Substitutions in a nanobody against the S1 domain of translation initiation factor 2 alpha

The target is the S1 motif domain of translation initiation factor 2 subunit alpha from Aeropyrum pernix.

Target sequence: GEIVVGTVQEVHDYGAYLILDEYGGVRAFLPWSEIASRAVRNIHAVLKPRQKVVVKVIRVYKKRGQVDVSLK

Starting nanobody, numbered sequentially along the chain: QVQLVESGGGLVQAGGSLRLSCAASGRTSSILGMGWFRQAQGKEREFVATIDWDDGSTYYTNSVKGRFTISRDDATNTVYLQMNSLKPEDTAIYYCAAGRNLYPKLVTNREIYHYWGQGTQVTVSS

Folding the sequences together gives this model.
């Protein structure tokens, strides 16, 4: 549940890939279902490459040094 | 770049078994999940099974549960698909796939799998 700042790298219909600013560039994945959007079906309208977002870590992949994050 | 090489396909009679292997090489540090899709003639490529590379959780399409087992060898970056009690409907080209994420709600979505093998034919005769 840690709250961190991430920078959006890639945006896809199924989710977005981020780099976490505070941890030396840890890779993160933001699933579309974890975006707090009530009416938005187009993730590209709410997230853009190079955008900074505040996210919560919801899963850590210890062997690969990557995380899943949420905007909720 | 990641290369995936499948092996172990072939011709087998109904009720028989085959074991598929898929070895990953290259920049494998970005892989979070590896698994298998299949494509029968005239059909779309469909999800078969995947394994979470971190915690070992496994996911299967319903038609193969209890018959197919996915496993991995971390030392060799290899996944295996043990296919038992094969049926003619299992006939397909089997593709190894690897992805940069493995979020459970997305495991059947082809788009999360960024790397693909060339496929290996499995033919199950009646």
């Amino acid at each position: 549940g840690e709250i961190v700042v991430g920078t959006v790298q890639e945006v896809h219909d199924y989710g977005a890939y981020l780099i976490l600013d505070e941890y030396g560039g840890v890779r993160a994945f933001l699933p579309w279902s974890e975006i707090a959007s009530r009416a938005v079906r187009n993730i590209h309208a709410v997230l853009k490459p190079r955008q900074k977002v505040v996210v919560k870590v919801i899963r850590v992949y210890k062997k690969r040094g990557q995380v899943d994050v949420s905007l909720k | 770049q990641v290369q995936l090489v499948e092996s172990g396909g072939g011709l087998v009679q109904a009720g028989g078994s085959l074991r598929l292997s898929c070895a990953a090489s290259g920049r494998t540090s970005s892989i979070l999940g590896m698994g298998w899709f299949r494509q029968a003639q005239g059909k779309e490529r469909e999800f078969v099974a995947t394994i979470d590379w971190d915690d070992g959780s496994t996911y299967y399409t319903n038609s193969v549960k209890g018959r197919f087992t996915i496993s991995r060898d971390d030392a060799t970056n290899t996944v295996y698909l043990q296919m038992n009690s094969l049926k003619p409907e299992d006939t397909a080209i089997y593709y190894c796939a690897a992805g940069r994420n493995l979020y459970p709600k997305l495991v059947t979505n082809r788009e999360i799998y960024h790397y693909w093998g060339q496929g290996t034919q499995v033919t199950v005769s009646s």

All structures and binding outcomes here were predicted by computation, and none was measured.

The first candidate was I31E/R100K. In the nanobody's CDR1, I31 made a backbone hydrogen bond to target R64. In CDR3, R100 formed a salt bridge with target E10, lay against Y17 and hydrogen-bonded through its backbone to Q66. The candidate scored far below the starting design and had no reliable binding pose. Lysine keeps the charge but lacks arginine's flat, hydrogen-bonding tip, which may have mattered, though either substitution could have been responsible.

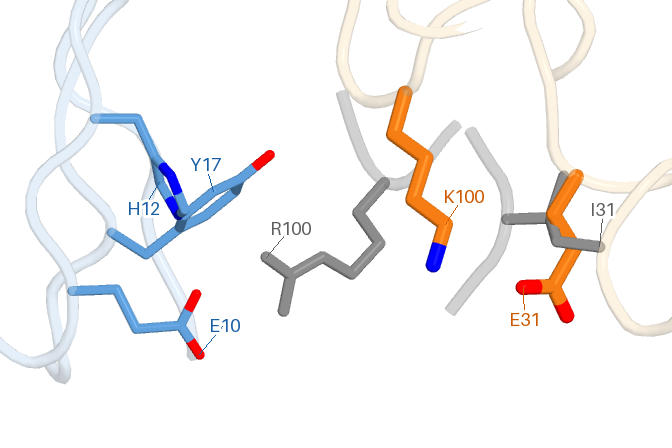
R100K and I31E with target E10, H12 and Y17, showing old side chains in gray, new ones in orange and target residues in blue. Each close-up shows one of several predicted models, with close polar atoms joined by dashes; the text follows the consensus of the predictions, so the two can differ.

N101H/L106T/I112P changed CDR3, where N101 hydrogen-bonded to target Y17 and touched F29, L106 rested on Y14 and F29, and I112 met Y14. Predicted binding was far worse, with no dependable placement on the target. Shrinking L106 and I112 probably uncovered this aromatic patch, and histidine may not have reproduced the asparagine's hydrogen bond.

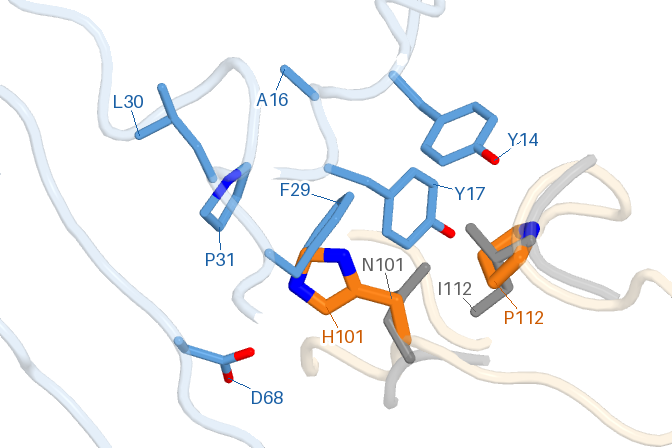
N101H and I112P laid onto the earlier design's pose, near target Y14, Y17 and F29.

L32M/R100I replaced the CDR1 leucine that touched target Y61, R64 and Q66, along with the arginine paired with E10. It ranked far lower than the start, and its position was uncertain. Methionine is a mild exchange for leucine, so the likelier cause was isoleucine, which cannot form a salt bridge.

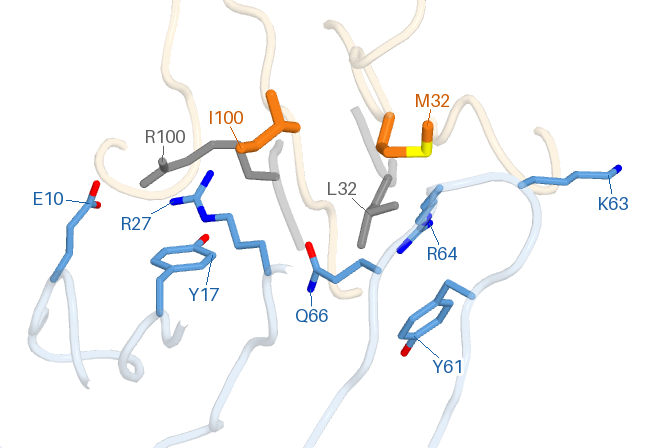
L32M and R100I with target E10, Y17, Y61, R64 and Q66.

In W53L/H114D, the outgoing CDR2 tryptophan only grazed target K63 and R64, while the CDR3 histidine hydrogen-bonded to Y14. This candidate scored above the start and became the current lead. L53 settled against target R64, and neighboring D54 gained contact with K63 and R64, including a hydrogen bond to the R64 backbone. D114 only brushed Y14 and Y17. The nanobody's L32 lost target Q66, and framework D74 lost a salt bridge to K63. A smaller residue at 53 may have let CDR2 sit closer, outweighing those losses.

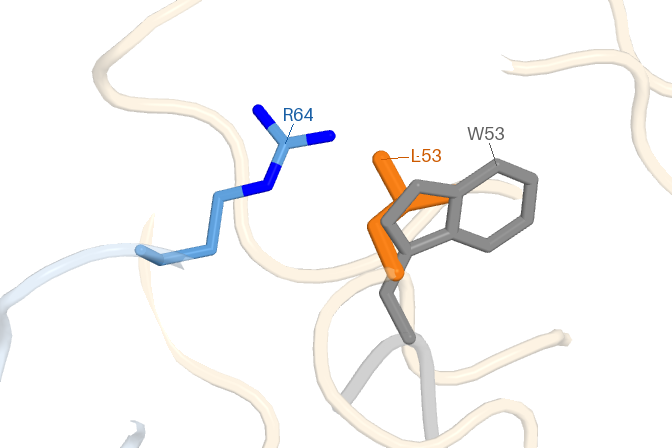
W53L beside target R64.

S29E/D54W came next. S29 in CDR1 made a backbone hydrogen bond to target R27, and D54 lay against Y61, K63 and R64 while hydrogen-bonding to the backbone of K62, K63 and R64. The candidate was predicted to bind far worse than the current lead and found no convincing pose. A small carboxylate suits the backbone amides of a positively charged loop, and tryptophan probably could neither fit there nor accept those bonds.

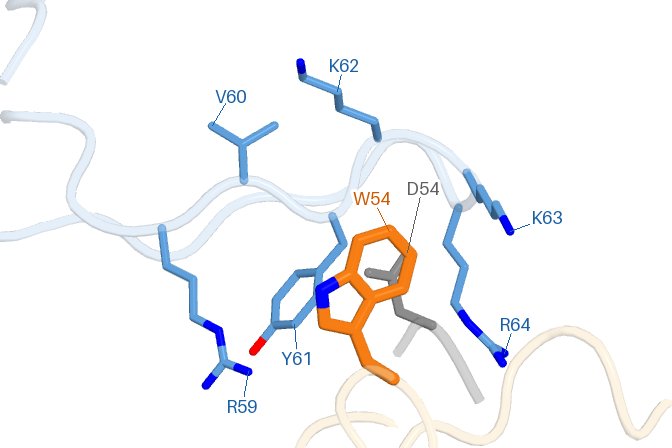
D54W with target R59 and the stretch from V60 to R64.

D54T/Y103S altered the same aspartate and the CDR3 tyrosine that lay on target F29 and P31. It ranked far lower, without a trustworthy model of the complex. Threonine lacks the carboxylate and serine lacks the ring, so both parts of the interface may have suffered.

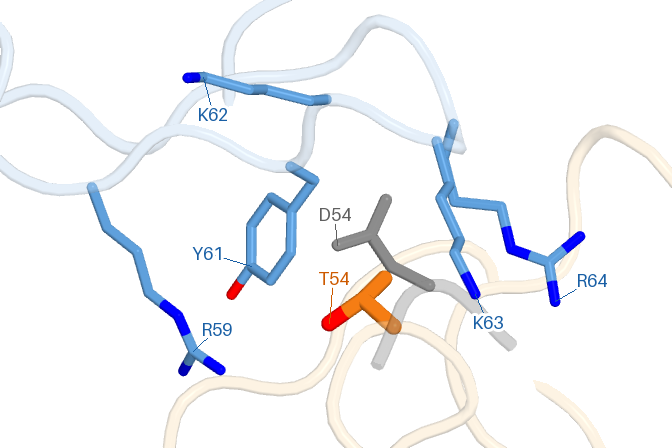
D54T with target R59, Y61, K62, K63 and R64.

L32R/Y103F exchanged the leucine touching target Y61 and R64 and removed the hydroxyl from the tyrosine over F29 and P31. The result scored far below the current lead and could not be placed reliably. Arginine at 32 may have been repelled by target R64. The hydroxyl could also have mattered, since Y103 had hydrogen-bonded to target E34 in the starting design.

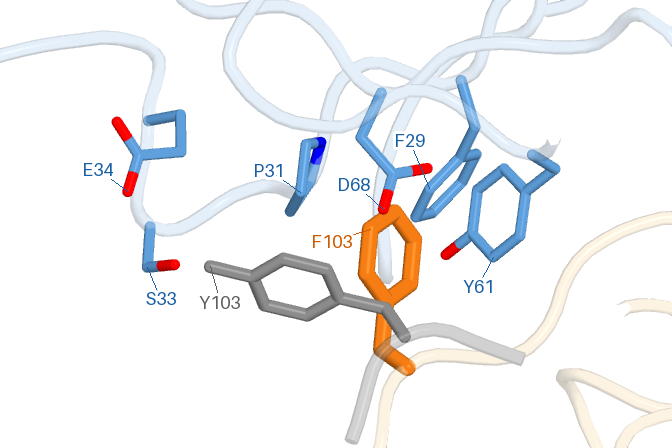
Y103F laid onto the earlier design's pose, near target F29, P31 and E34.

D52K/E111W replaced two acidic residues: D52 in CDR2, salt-bridged to target R59, and E111 in CDR3, resting against Y14. This pair was predicted to bind far worse, and no clear binding mode emerged. Lysine plausibly turned attraction to R59 into repulsion, while tryptophan may have crowded Y14.

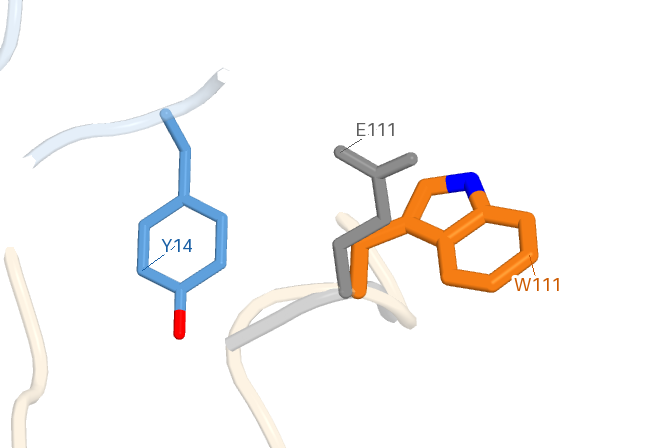
E111W laid onto the earlier design's pose, beside target Y14.

S30N/R100K combined a change to a CDR1 serine, only lightly touching target R27 and Q66, with lysine in place of the arginine at E10. It ranked far lower and lacked a credible pose. R100K had now fared badly with different partners, which pointed toward the lysine without isolating it.

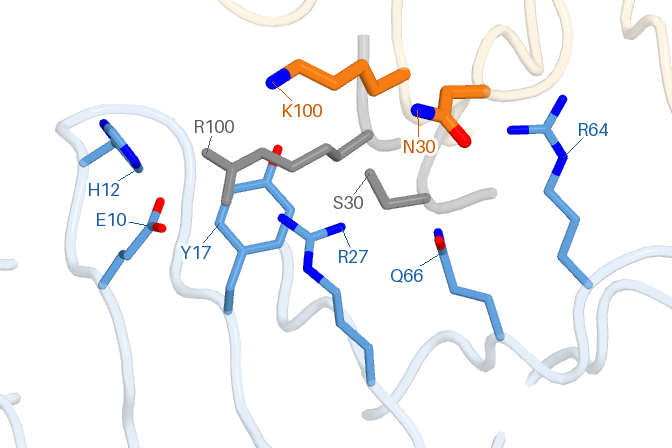
R100K and S30N with target E10, Y17, R27 and Q66.

In L32M/P104H, the original leucine touched target Y61 and R64, and the CDR3 proline skimmed R59. The candidate was predicted to bind better and took over as the current lead, keeping W53L/H114D. M32 held Y61 and R64 and regained Q66, while H104 made no lasting contact. Methionine's longer, flexible chain may have filled the space better, although removing proline could also have relaxed CDR3. The result suggested that R100I had been the trouble in L32M/R100I.

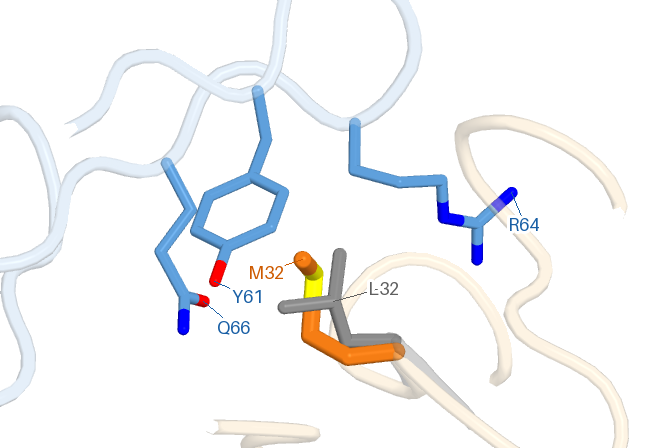
L32M with target Y61, R64 and Q66.

T28W/L102V changed a CDR1 threonine whose backbone hydrogen-bonded to target R64 and a CDR3 leucine at the edge of Y61. It scored above the current lead, and both substitutions were carried forward. W28 kept the hydrogen bond and also lay against R64, V102 met Y61, and the nanobody's S30 gained contact with target R27. An indole ring pairs well with arginine's flat positive group, which may explain part of the gain.

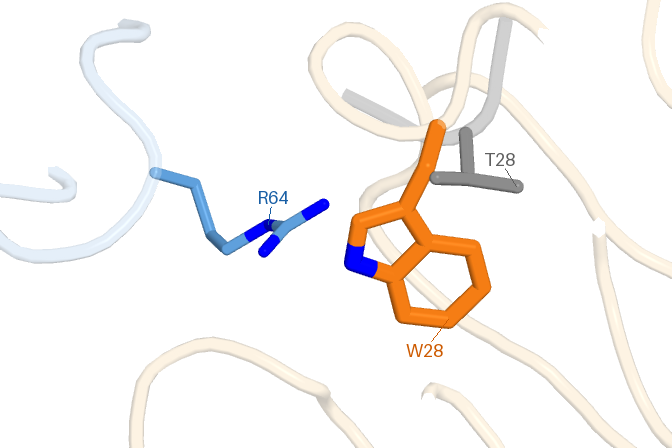
T28W beside target R64.

W28T/D52G put threonine back in place of the tryptophan against target R64 and removed the aspartate paired with R59. Predicted binding was far worse, and the pose became unreliable. Earlier leads had managed with T28, so the cause may have been the glycine or the loss of both arginine contacts together.

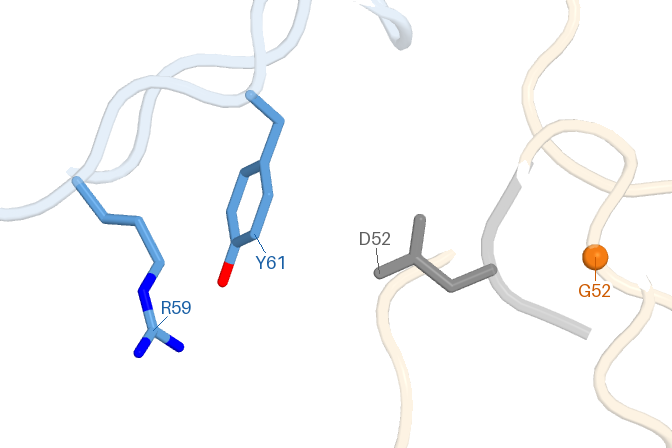
D52G with target R59 and Y61.

S29I/S30Q/N109K replaced the two CDR1 serines at target R27, one hydrogen-bonded through its backbone and the other resting against it, plus a CDR3 asparagine that brushed Y14. It scored about level with the current lead, which stayed in place. I29 lost the hydrogen bond, Q30 still touched R27, and K109 had no persistent partner. The nanobody's L53, whose contact with target R64 had faded, regained it, perhaps offsetting the loss.

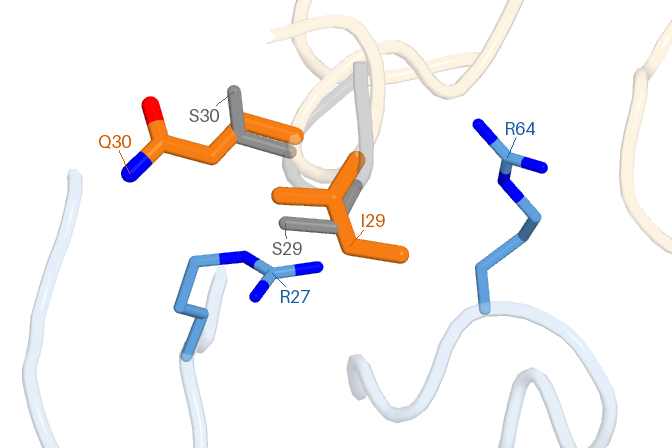
S30Q and S29I with target R27 and R64.

S29V/D52N changed the serine bonded to target R27 and neutralized the aspartate paired with R59. The ranking was essentially unchanged, and neither substitution was kept. V29 only grazed R27, and N52 only grazed R59 and Y61. Backbone hydrogen bonds from W28 to target R64 and from R100 to Q66 disappeared, while S30 gained one to Q66 and L53 met R64. The salt bridge at 52 therefore looked dispensable in this setting.

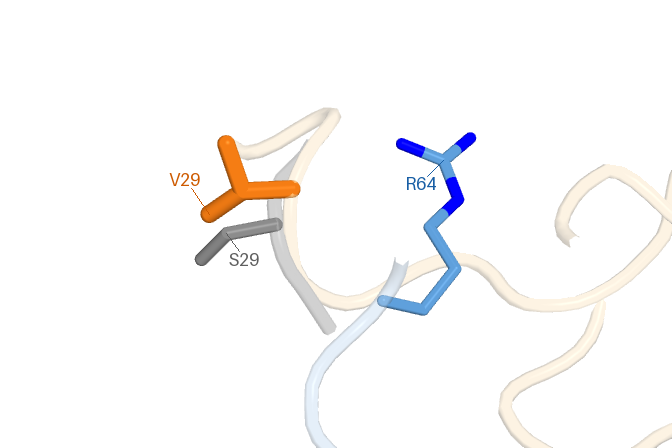
S29V near target R64.

R100K/V102M altered the arginine at target E10, Y17 and Q66 and the valine on Y61. This candidate ranked lower than the current lead. K100 retained the arginine's contacts but sat near the positive charge of target R27, and M102 only skimmed R59 and Y61. The nanobody's N101 gained contact with the Y17 side chain, but S29 and S30 lost their hold on target R27. Repulsion may have disturbed that edge, so a preserved salt bridge apparently was not enough.

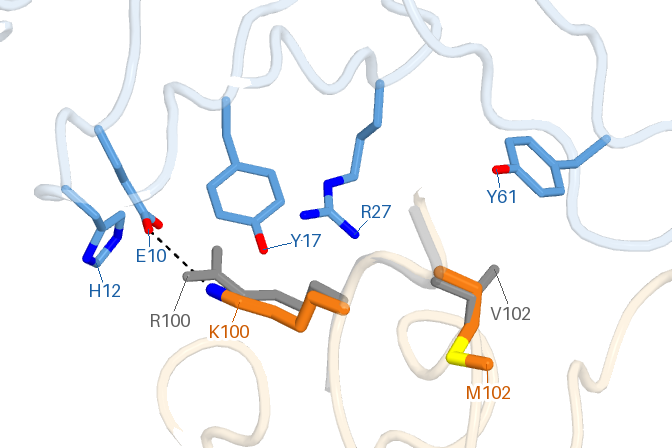
R100K and V102M with target E10, Y17, R27 and Y61.

N101Q/L106K/I112T returned to the CDR3 residues covering target Y14, Y17 and F29. It scored far below the current lead, with no well-defined pose. Glutamine may have been too long for the hydrogen bond to Y17, and lysine and threonine probably covered the rings less well than leucine and isoleucine had.

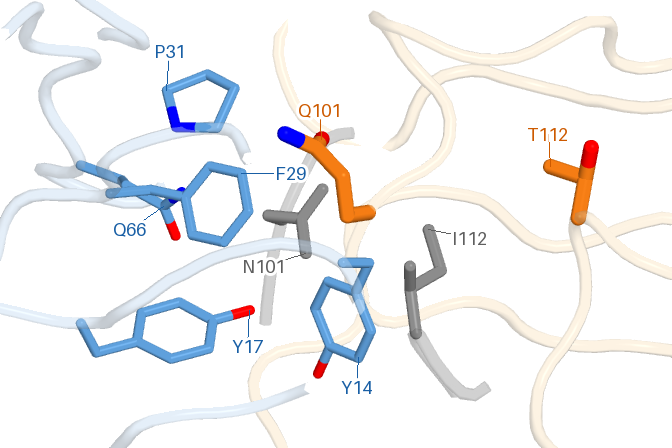
N101Q and I112T with target Y14, Y17 and F29.

L53V/R100L shortened a leucine in slight contact with target K63 and R64 and replaced the arginine bridging to E10. The candidate was predicted to bind far worse and had no dependable orientation. As with isoleucine at 100, a hydrocarbon side chain could not pair with E10, the likelier explanation.

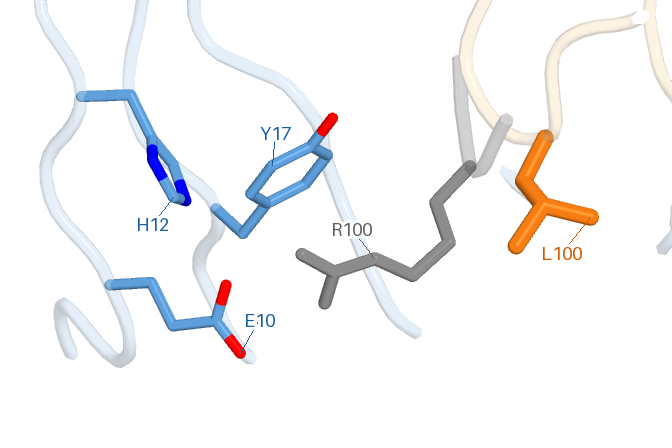
R100L with target E10, H12 and Y17.

D52G/V102F/K105S removed the aspartate paired with target R59, enlarged the valine on Y61 and shortened a CDR3 lysine that brushed S33. It ranked higher and became the current lead. G52 and S105 had no regular target contact, and F102 touched Y61 only lightly. Elsewhere, L53 closed on target R64 and N101 on Y17. These contacts did not clearly explain the gain, though the loops may have settled differently. Since D52G had also appeared in W28T/D52G, its effect seemed to depend on the surrounding residues.

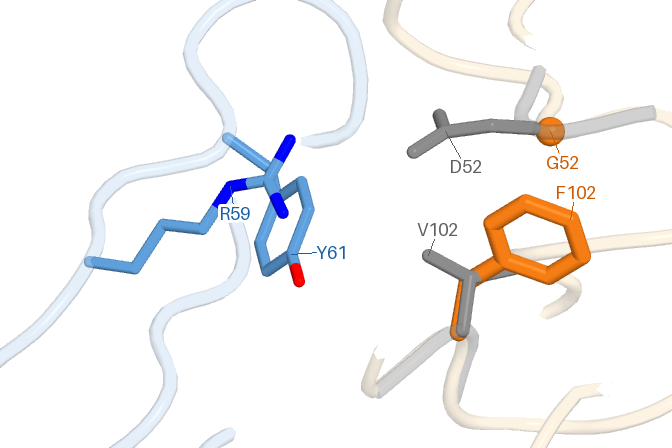
D52G and V102F with target R59 and Y61.

That candidate was the best overall. It scored far above the start, had a confidently predicted interface, and carried T28W/L32M/D52G/W53L/L102F/P104H/K105S/H114D.

Final sequence: QVQLVESGGGLVQAGGSLRLSCAASGRWSSIMGMGWFRQAQGKEREFVATIGLDDGSTYYTNSVKGRFTISRDDATNTVYLQMNSLKPEDTAIYYCAAGRNFYHSLVTNREIYDYWGQGTQVTVSS

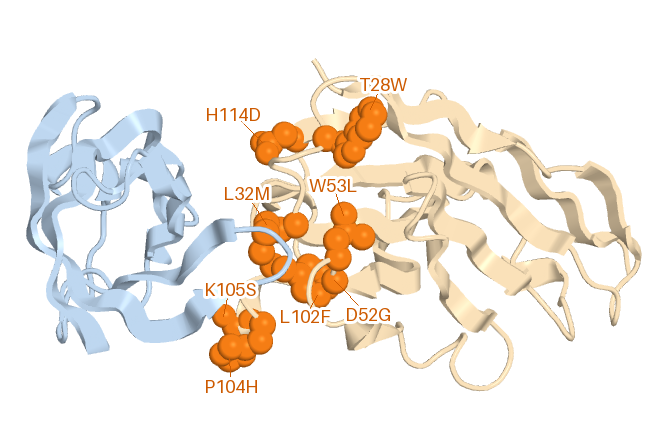
The final complex, with the target in pale blue, the nanobody in pale orange and side chains that differ from the start as orange spheres.

The predictions favor a binder that holds both the target's positively charged loop and its aromatic patch. At the loop, they favor aspartate at nanobody position 54 for the backbone of target K62 to R64, with leucine at 53 and methionine at 32 against R64. Tryptophan at 28 accompanied a gain, though only its backbone bond to R64 remained in the final model. The nanobody's I31 also bonded to R64 through its backbone, and D55 supplied a salt bridge to target R59.

At the aromatic patch, the predictions favor arginine at 100 for target E10 and Y17, asparagine at 101 for Y17, tyrosine at 103 over F29 and P31, and hydrophobic L106 and I112 beside E111 around Y14. Positions 29 and 30 tolerated some change, and the salt bridge from 52 could be spared in some settings.

The predictions argue against replacing R100, even with lysine, giving up D54 or Y103, making the cover over target Y14 and F29 smaller or more polar, and placing positive charge at 32 or 52 near the target's arginines. Because substitutions always came in groups, these preferences remain inferences.